Designing a minibinder against a bacterial NUDIX hydrolase

The surface that the binder covered on this bacterial NUDIX hydrolase was made mostly of loops, with a few neighbouring strand residues. It offered acidic side chains, arginines and histidines, an aromatic tyrosine, and glycines that left the backbone accessible. The binder was a helical miniprotein of 69 residues. All structures and binding outcomes here are model predictions, and experiments might show something different.

Target sequence: MTHWSERFRAIVSVYLILLNDQGDVLLLRRSNTGYKDGELGLPAGHVDGEEELMQAMQREAQEEVGIDLDPADLSLAHVMHRYCGDHERLDFFFTARKWSGEPSNCERDKCSELIWAPMDQLPEDVIDYYRQAFEKIREGEVYSAFDWADKIR

Starting binder sequence: QPPLSLDEAVAKSLAIHQEAKANGDINGVSRIMELAKAHRVKDYAAVIEEVKKLDPSFAEAHENYLRAQ

At the start, the binder's loop residues Ile26 and Asn27 lay along the target's loop from Asn32 to Asp37. Its second, third and fourth helices converged on target Asp86, while its C-terminal end reached target Arg30, Tyr35, His46 and Arg89. Each trial mutated the baseline, meaning the best design so far.

Trial 1 combined E34K in helix 2 with L66Y in helix 4. Binder Glu34 had grazed target Lys36, while Leu66 had packed on target His87 and made a backbone hydrogen bond to Arg89. The binder with these mutations was predicted to underperform the baseline. Lys34 only brushed target Glu39. Tyr66 packed on target Ile11 and His87 but lost the hydrogen bond, and binder Met33 and Ile48 left target Asp86, so the larger ring may have shifted the helices.

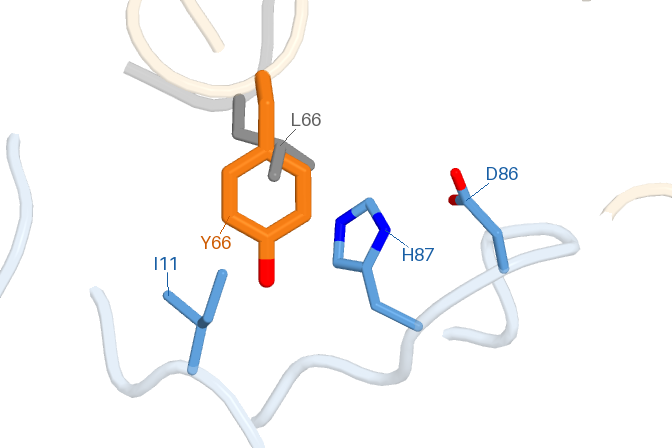
L66Y is shown with target Ile11, Asp86 and His87, with the old side chain in gray, the new one in orange and target residues in blue. The close-ups each come from a single predicted structure, whose polar contacts are dashed; only those that persist from model to model count as bonds in the text.

Trial 2 made E34Q, Y44H and R67H. Binder Tyr44, in helix 3, had packed on target Gly85 and Asp86, while Glu34 and Arg67 had only skimmed target Lys36 and His46, respectively. This variant was modelled as about as effective a binder as the baseline, which stayed. His44 kept the same packing, His67 remained peripheral and Gln34 made no steady contact. A smaller ring apparently sufficed at position 44.

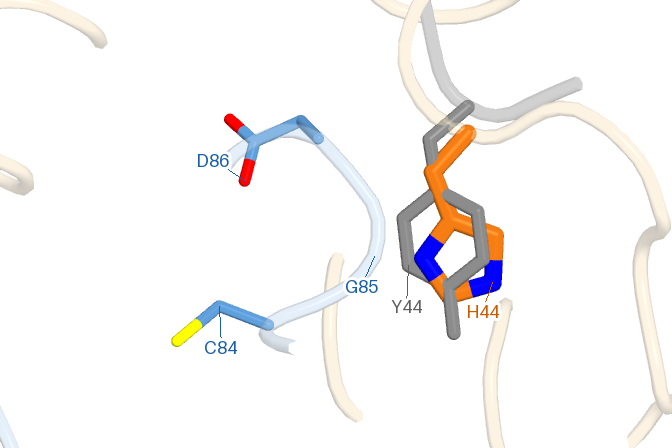
Y44H is shown with target Cys84, Gly85 and Asp86.

Trial 3 made M33S, Y44E and L66M. Binder Met33, in helix 2, and Tyr44 had both packed on target Asp86, and Leu66 on His87. The predicted effect was a large loss of affinity. No reliable pose emerged, but plausibly serine removed useful bulk while glutamate brought a repelling charge toward target Asp86.

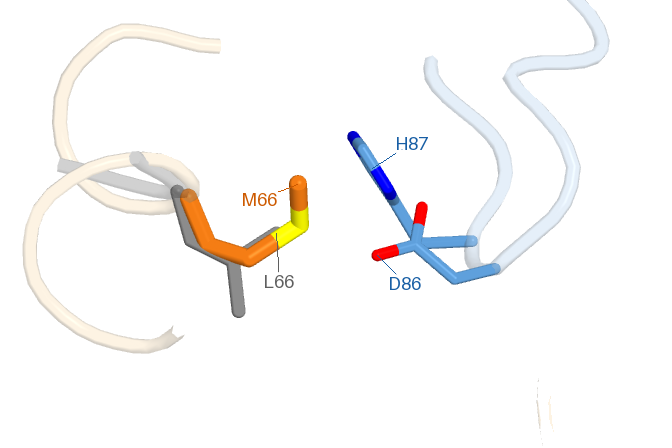
L66M is shown with target Asp86 and His87, with the variant laid onto the earlier design's pose.

Trial 4 made E34R, I48E and L66Q. Binder Glu34 had been marginal, whereas Ile48, in helix 3, had packed on target Asp86 and Leu66 on His87. This binder was predicted to fall far short of the baseline. The model could not place it with confidence. Two hydrophobic side chains had turned polar, and again an acid may have faced target Asp86.

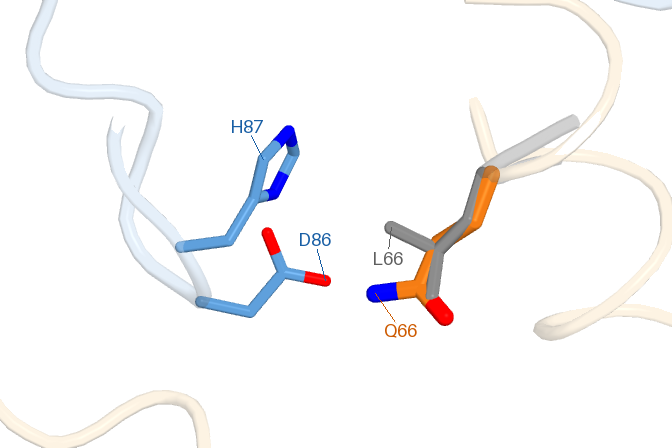
L66Q is shown with target Asp86 and His87, with the variant overlaid on the earlier design's pose.

Trial 5 made S30R, K37L and I48V. In the binder's helix 2, Ser30 had skimmed target Gly34, Tyr35 and Lys36, and Lys37 had formed a salt bridge with target Asp147. Ile48 had rested on target Asp86. The variant was computed to be a much weaker binder than the baseline. Its pose was uncertain, though leucine could not have kept the salt bridge, and arginine may have crowded the target's loop.

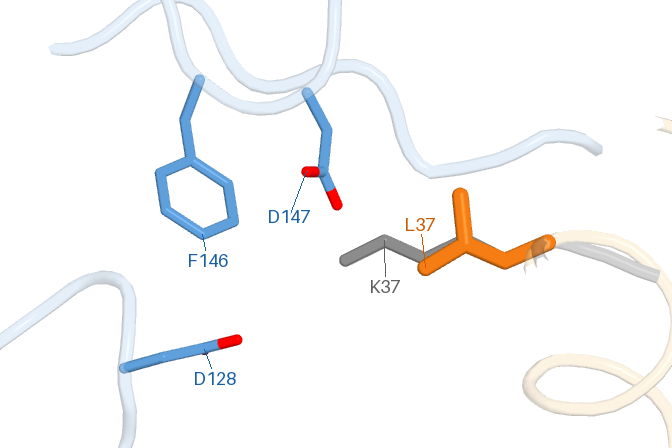
K37L is shown with target Asp128, Phe146 and Asp147, with the variant placed on the earlier design's pose.

Trial 6 paired Y44M with R67D. Binder Tyr44 had covered target Gly85 and Asp86, and Arg67 had brushed His46. The pair enhanced predicted affinity, and both mutations entered the baseline. Met44 and Asp67 touched the same partners as before, and binder Gln69 even lost a backbone hydrogen bond to target His46, so the contacts did not explain the gain. Flexible methionine may have fitted the loop better, or aspartate may have suited the nearby target arginines.

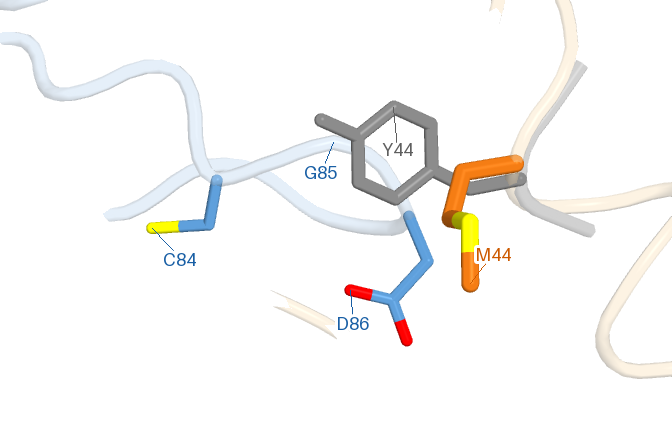
Y44M is shown with target Cys84, Gly85 and Asp86.

Trial 7 made K37R, R40N and Q69Y. Binder Lys37 had bridged target Asp128 and Asp147, and loop residue Arg40 had grazed Asp150. The binder's terminal Gln69 had packed on target Tyr35 and Arg89 and hydrogen-bonded to Arg82 and Arg89. The mutant was predicted to underperform the baseline by a wide margin. Arg37 kept the salt bridges and Asn40 stayed marginal. Tyr69 added packing on target Cys84 and His87 but lost the hydrogen bonds, probably a poor trade in so polar a site.

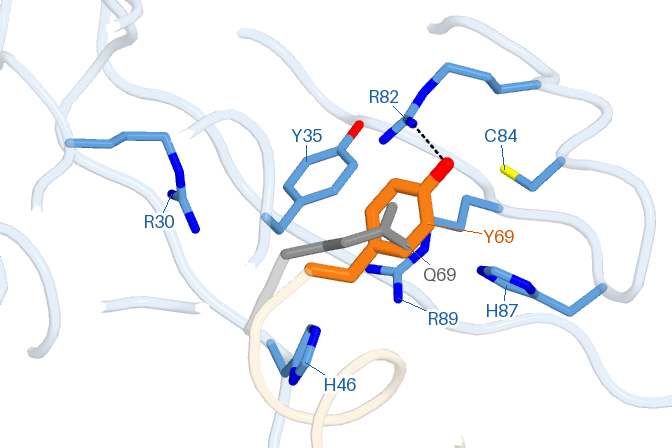
Q69Y is shown with target Arg30, Tyr35, His46, Arg82, Cys84, His87 and Arg89.

Trial 8 made M33Y, I48F and Q69S. Binder Met33 and Ile48 had packed on target Asp86, while Gln69 had engaged target Tyr35, Arg82 and Arg89. This variant was a stronger binder in the model and became the baseline. Tyr33 hydrogen-bonded to target Asp86 and packed on it and His87, while Phe48 maintained the packing on Asp86. Ser69 hydrogen-bonded to target Arg89, with backbone bonds to His46 and Arg89, and binder Ala68 settled on target Thr33. The new hydroxyl and a snugger terminus could both have helped.

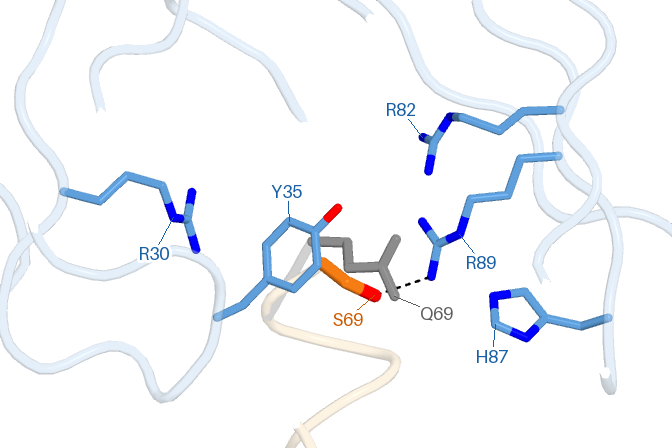
Q69S is shown with target Arg30, Tyr35, Arg82, His87 and Arg89.

Trial 9 made A45F, F48Y and A68D. Binder Ala45 had skimmed target Asp86 and Phe48 had packed on it, while Ala68, in helix 4, had touched target Thr33 and made a backbone hydrogen bond to Arg30. Together the mutations sharply reduced predicted affinity. No dependable pose was found. All three side chains grew, so crowding was one possible cause.

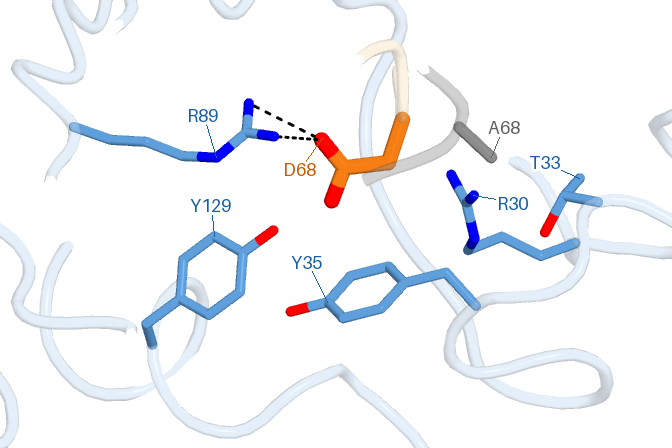
A68D is shown with target Arg30, Thr33, Tyr35, Arg89 and Tyr129.

Trial 10 made Y33F, L66Q and A68Y. Binder Tyr33 had hydrogen-bonded to target Asp86, Leu66 had packed on His87, and Ala68 had met Arg30 and Thr33. This binder was expected to perform far below the baseline. Phe33, lacking the hydroxyl, lost that hydrogen bond, and binder Ser69 lost its backbone bond to target His46. Gln66 gained bonds to target Asp86 and His46, and Tyr68 reached Lys110, but these apparently could not compensate.

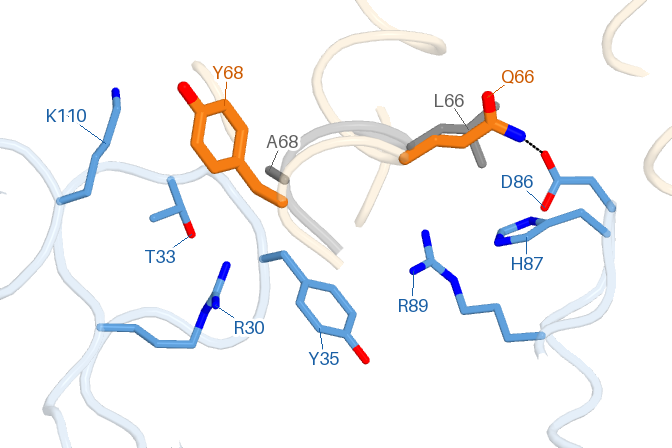
L66Q and A68Y are shown with target Arg30, Thr33, Tyr35, Asp86, His87, Arg89 and Lys110.

Trial 11 paired S30L with K37I. Binder Ser30 had brushed target Gly34, and Lys37 had paired with Asp147. The variant was predicted to be a weaker binder than the baseline. Leu30 merely skimmed the target's loop and Ile37 only grazed target Asp150, so the salt bridge seemed to have been given up for little return.

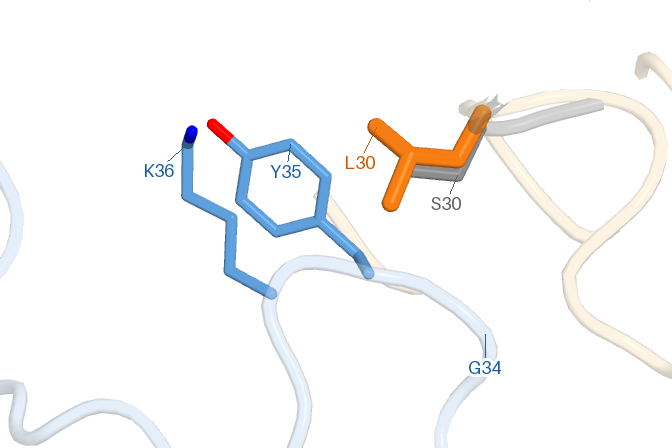
S30L is shown with target Gly34, Tyr35 and Lys36.

Trial 12 paired L66V with S69T. Binder Leu66 had packed on target His87, and Ser69 had touched Tyr35 and bonded to His46 and Arg89. The change reduced modelled affinity. Val66 and binder Tyr33 both lacked packing on target His87, and Thr69 lost the backbone bond to Arg89 while keeping the other contacts. Even small changes of shape appeared to unsettle this end.

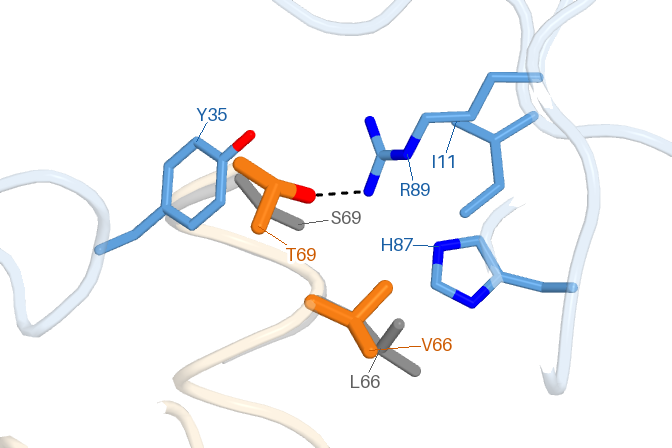
S69T and L66V are shown with target Ile11, Tyr35, His87 and Arg89.

Trial 13 paired M44Q with L66A. Binder Met44 had lain on target Gly85 and Asp86, and Leu66 had contacted His87 and Arg89. The binder carrying both was predicted to underperform the baseline. Gln44 kept its packing, but Ala66 only brushed target His46, making the truncation the more visible suspect.

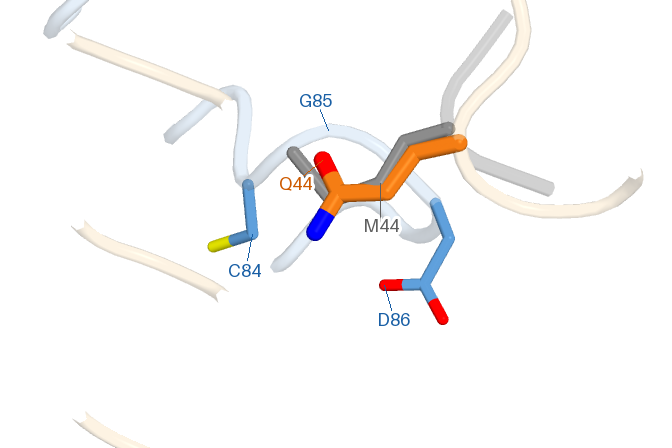
M44Q is shown with target Cys84, Gly85 and Asp86.

Trial 14 paired M44K with S69Q. Binder Met44 had packed on target Gly85 and Asp86, and Ser69 had made backbone bonds to His46 and Arg89. This variant was computed to bind more weakly than the baseline. Despite its opposite charge, Lys44 formed no salt bridge with target Asp86 and touched only Gly85. Gln69 regained target Arg82 but lost the backbone bonds, and binder Ala68 left target Thr33, suggesting a less closely seated terminus.

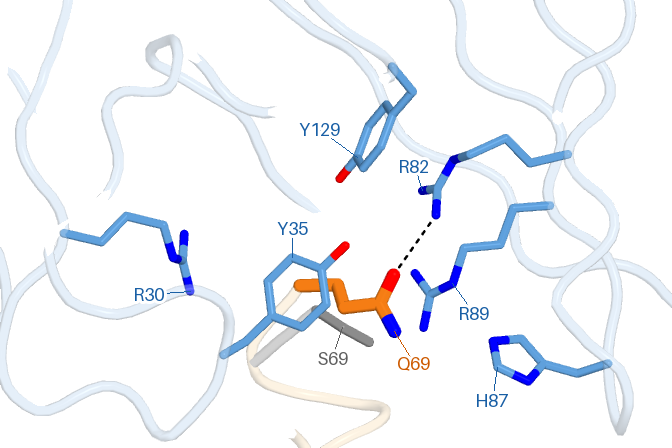
S69Q is shown with target Arg30, Tyr35, Arg82, His87, Arg89 and Tyr129.

Trial 15 paired H62M with L66I, both in helix 4. Binder His62 had hydrogen-bonded to target Asp86, and Leu66 had contacted His87 and Arg89. The change was roughly neutral for predicted affinity and was not kept. Met62 only grazed target Asp86, and Ile66 exchanged the old contacts for a backbone bond to target His46. Those old contacts were therefore probably not indispensable.

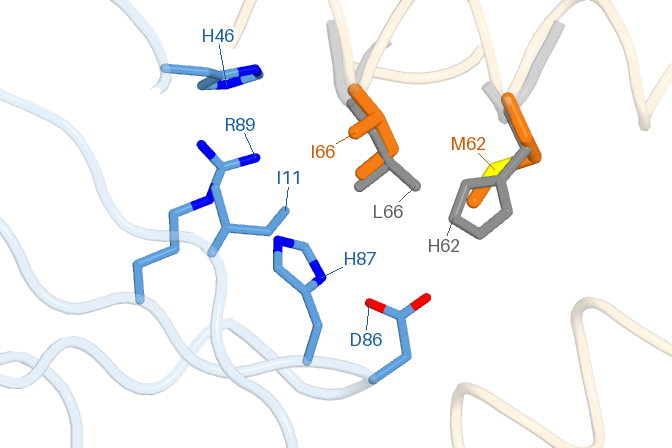
L66I and H62M are shown with target Ile11, His46, Asp86, His87 and Arg89.

Trial 16 paired A68E with S69K. Binder Ala68 had met target Arg30 and Thr33, and Ser69 had bonded to His46 and Arg89. The mutant was predicted to fall short of the baseline. Glu68 formed salt bridges with target Arg30 and Lys110, but Lys69 lost the hydrogen bonds and brought positive charge close to target Arg82. That penalty may have outweighed the new ion pairs.

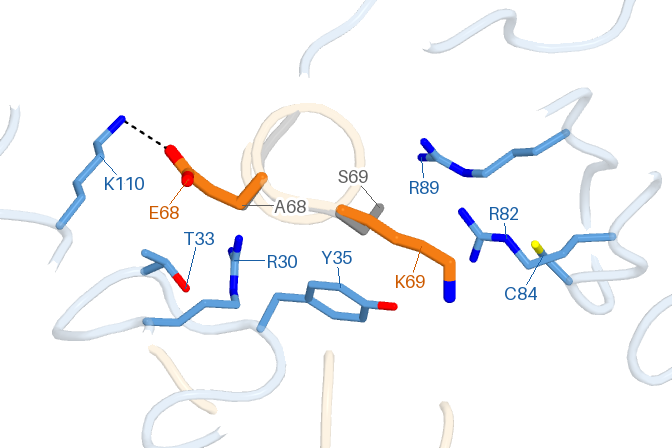
S69K and A68E are shown with target Arg30, Thr33, Tyr35, Arg82, Cys84, Arg89 and Lys110.

Trial 17 made I26M, F48W and A68I. Binder Ile26 had packed along target Asn32, Thr33 and Gly34, Phe48 on Asp86, and Ala68 on Thr33. The variant was a much weaker binder in the model. Met26 lost target Gly34, Trp48 stayed on Asp86, and Ile68 moved from Thr33 to Gly34 and Tyr35. Extra bulk may have distorted the fit, though these modest shifts did not explain so large a drop.

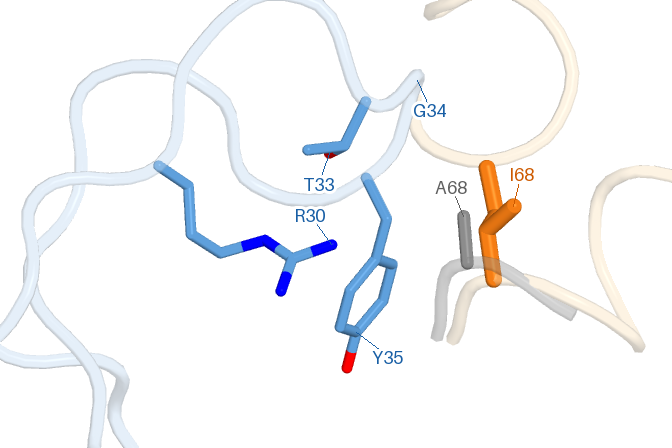
A68I is shown with target Arg30, Thr33, Gly34 and Tyr35.

Trial 18 paired K37L with D67T. Binder Lys37 had formed its salt bridge with target Asp147, while Asp67 had skimmed His46. The pair lowered predicted affinity. Leu37 only brushed target Asp147, Thr67 remained peripheral, and binder Ala68 slipped off target Thr33. As with isoleucine at position 37, losing the charge was a likely cost.

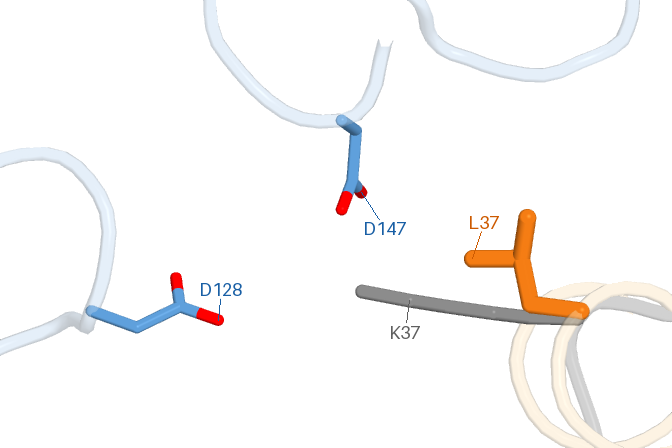
K37L is shown with target Asp128 and Asp147.

Trial 19 paired F48M with H62Y. Binder Phe48 had packed on target Asp86, and His62 had hydrogen-bonded to it. This binder was predicted to outbind the baseline, and both mutations were kept. Tyr62 preserved the hydrogen bond while Met48 only grazed target Asp86. Binder Lys37 gained a salt bridge to target Asp150, and Leu66 lost its backbone bond to target Arg89. A slight reseating of the binder may have helped, but neither mutation could be credited alone.

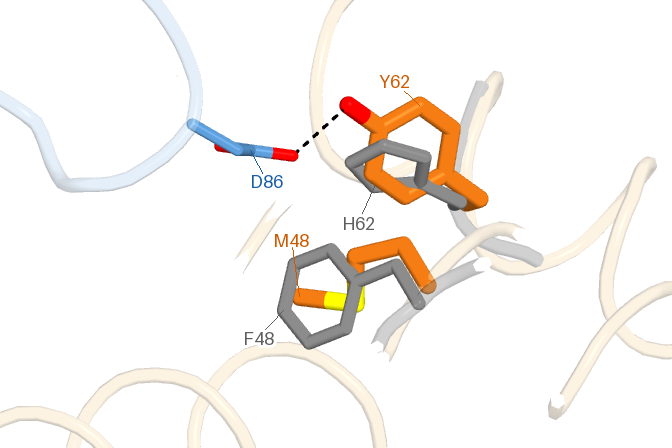
H62Y and F48M are shown with target Asp86.

That design was the best overall, carrying M33Y, Y44M, I48M, H62Y, R67D and Q69S relative to the start. It was predicted to bind far better than the starting design, with a confidently modelled interface.

Final binder sequence: QPPLSLDEAVAKSLAIHQEAKANGDINGVSRIYELAKAHRVKDMAAVMEEVKKLDPSFAEAYENYLDAS

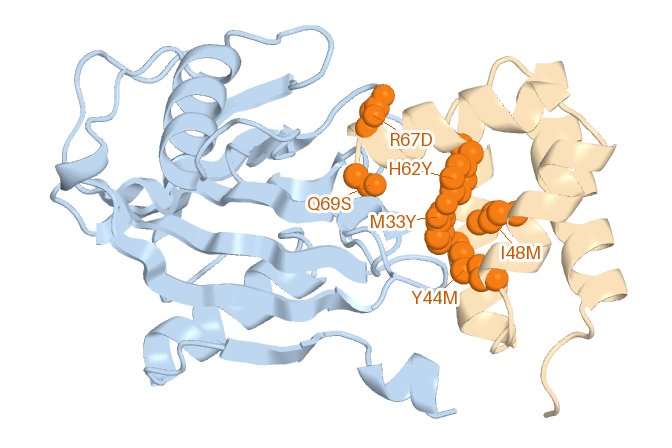
The whole final complex is shown with the target in pale blue, the binder in pale orange and the side chains that differ from the start as orange spheres.

Because mutations always came in groups, preferences at single positions remained inferences. Around target Asp86, the predictions favored uncharged binder side chains: tyrosines donating hydrogen bonds from positions 33 and 62, methionine packing on the loop from position 44, and a hydrophobic methionine or phenylalanine at 48. They favored Lys37 facing target Asp147 and Asp150, and Ile26 along target Asn32 to Gly34.

At the binder's C-terminal end, the predictions favored Tyr65 against target Tyr35, leucine or perhaps isoleucine at 66, and small residues at 68 and 69. Alanine and serine there appeared to let the backbone reach target Arg30, His46 and Arg89. The changes to avoid, by the same predictions, were acids beside target Asp86, hydrophobic replacements for binder Lys37, and added bulk or positive charge at the terminus.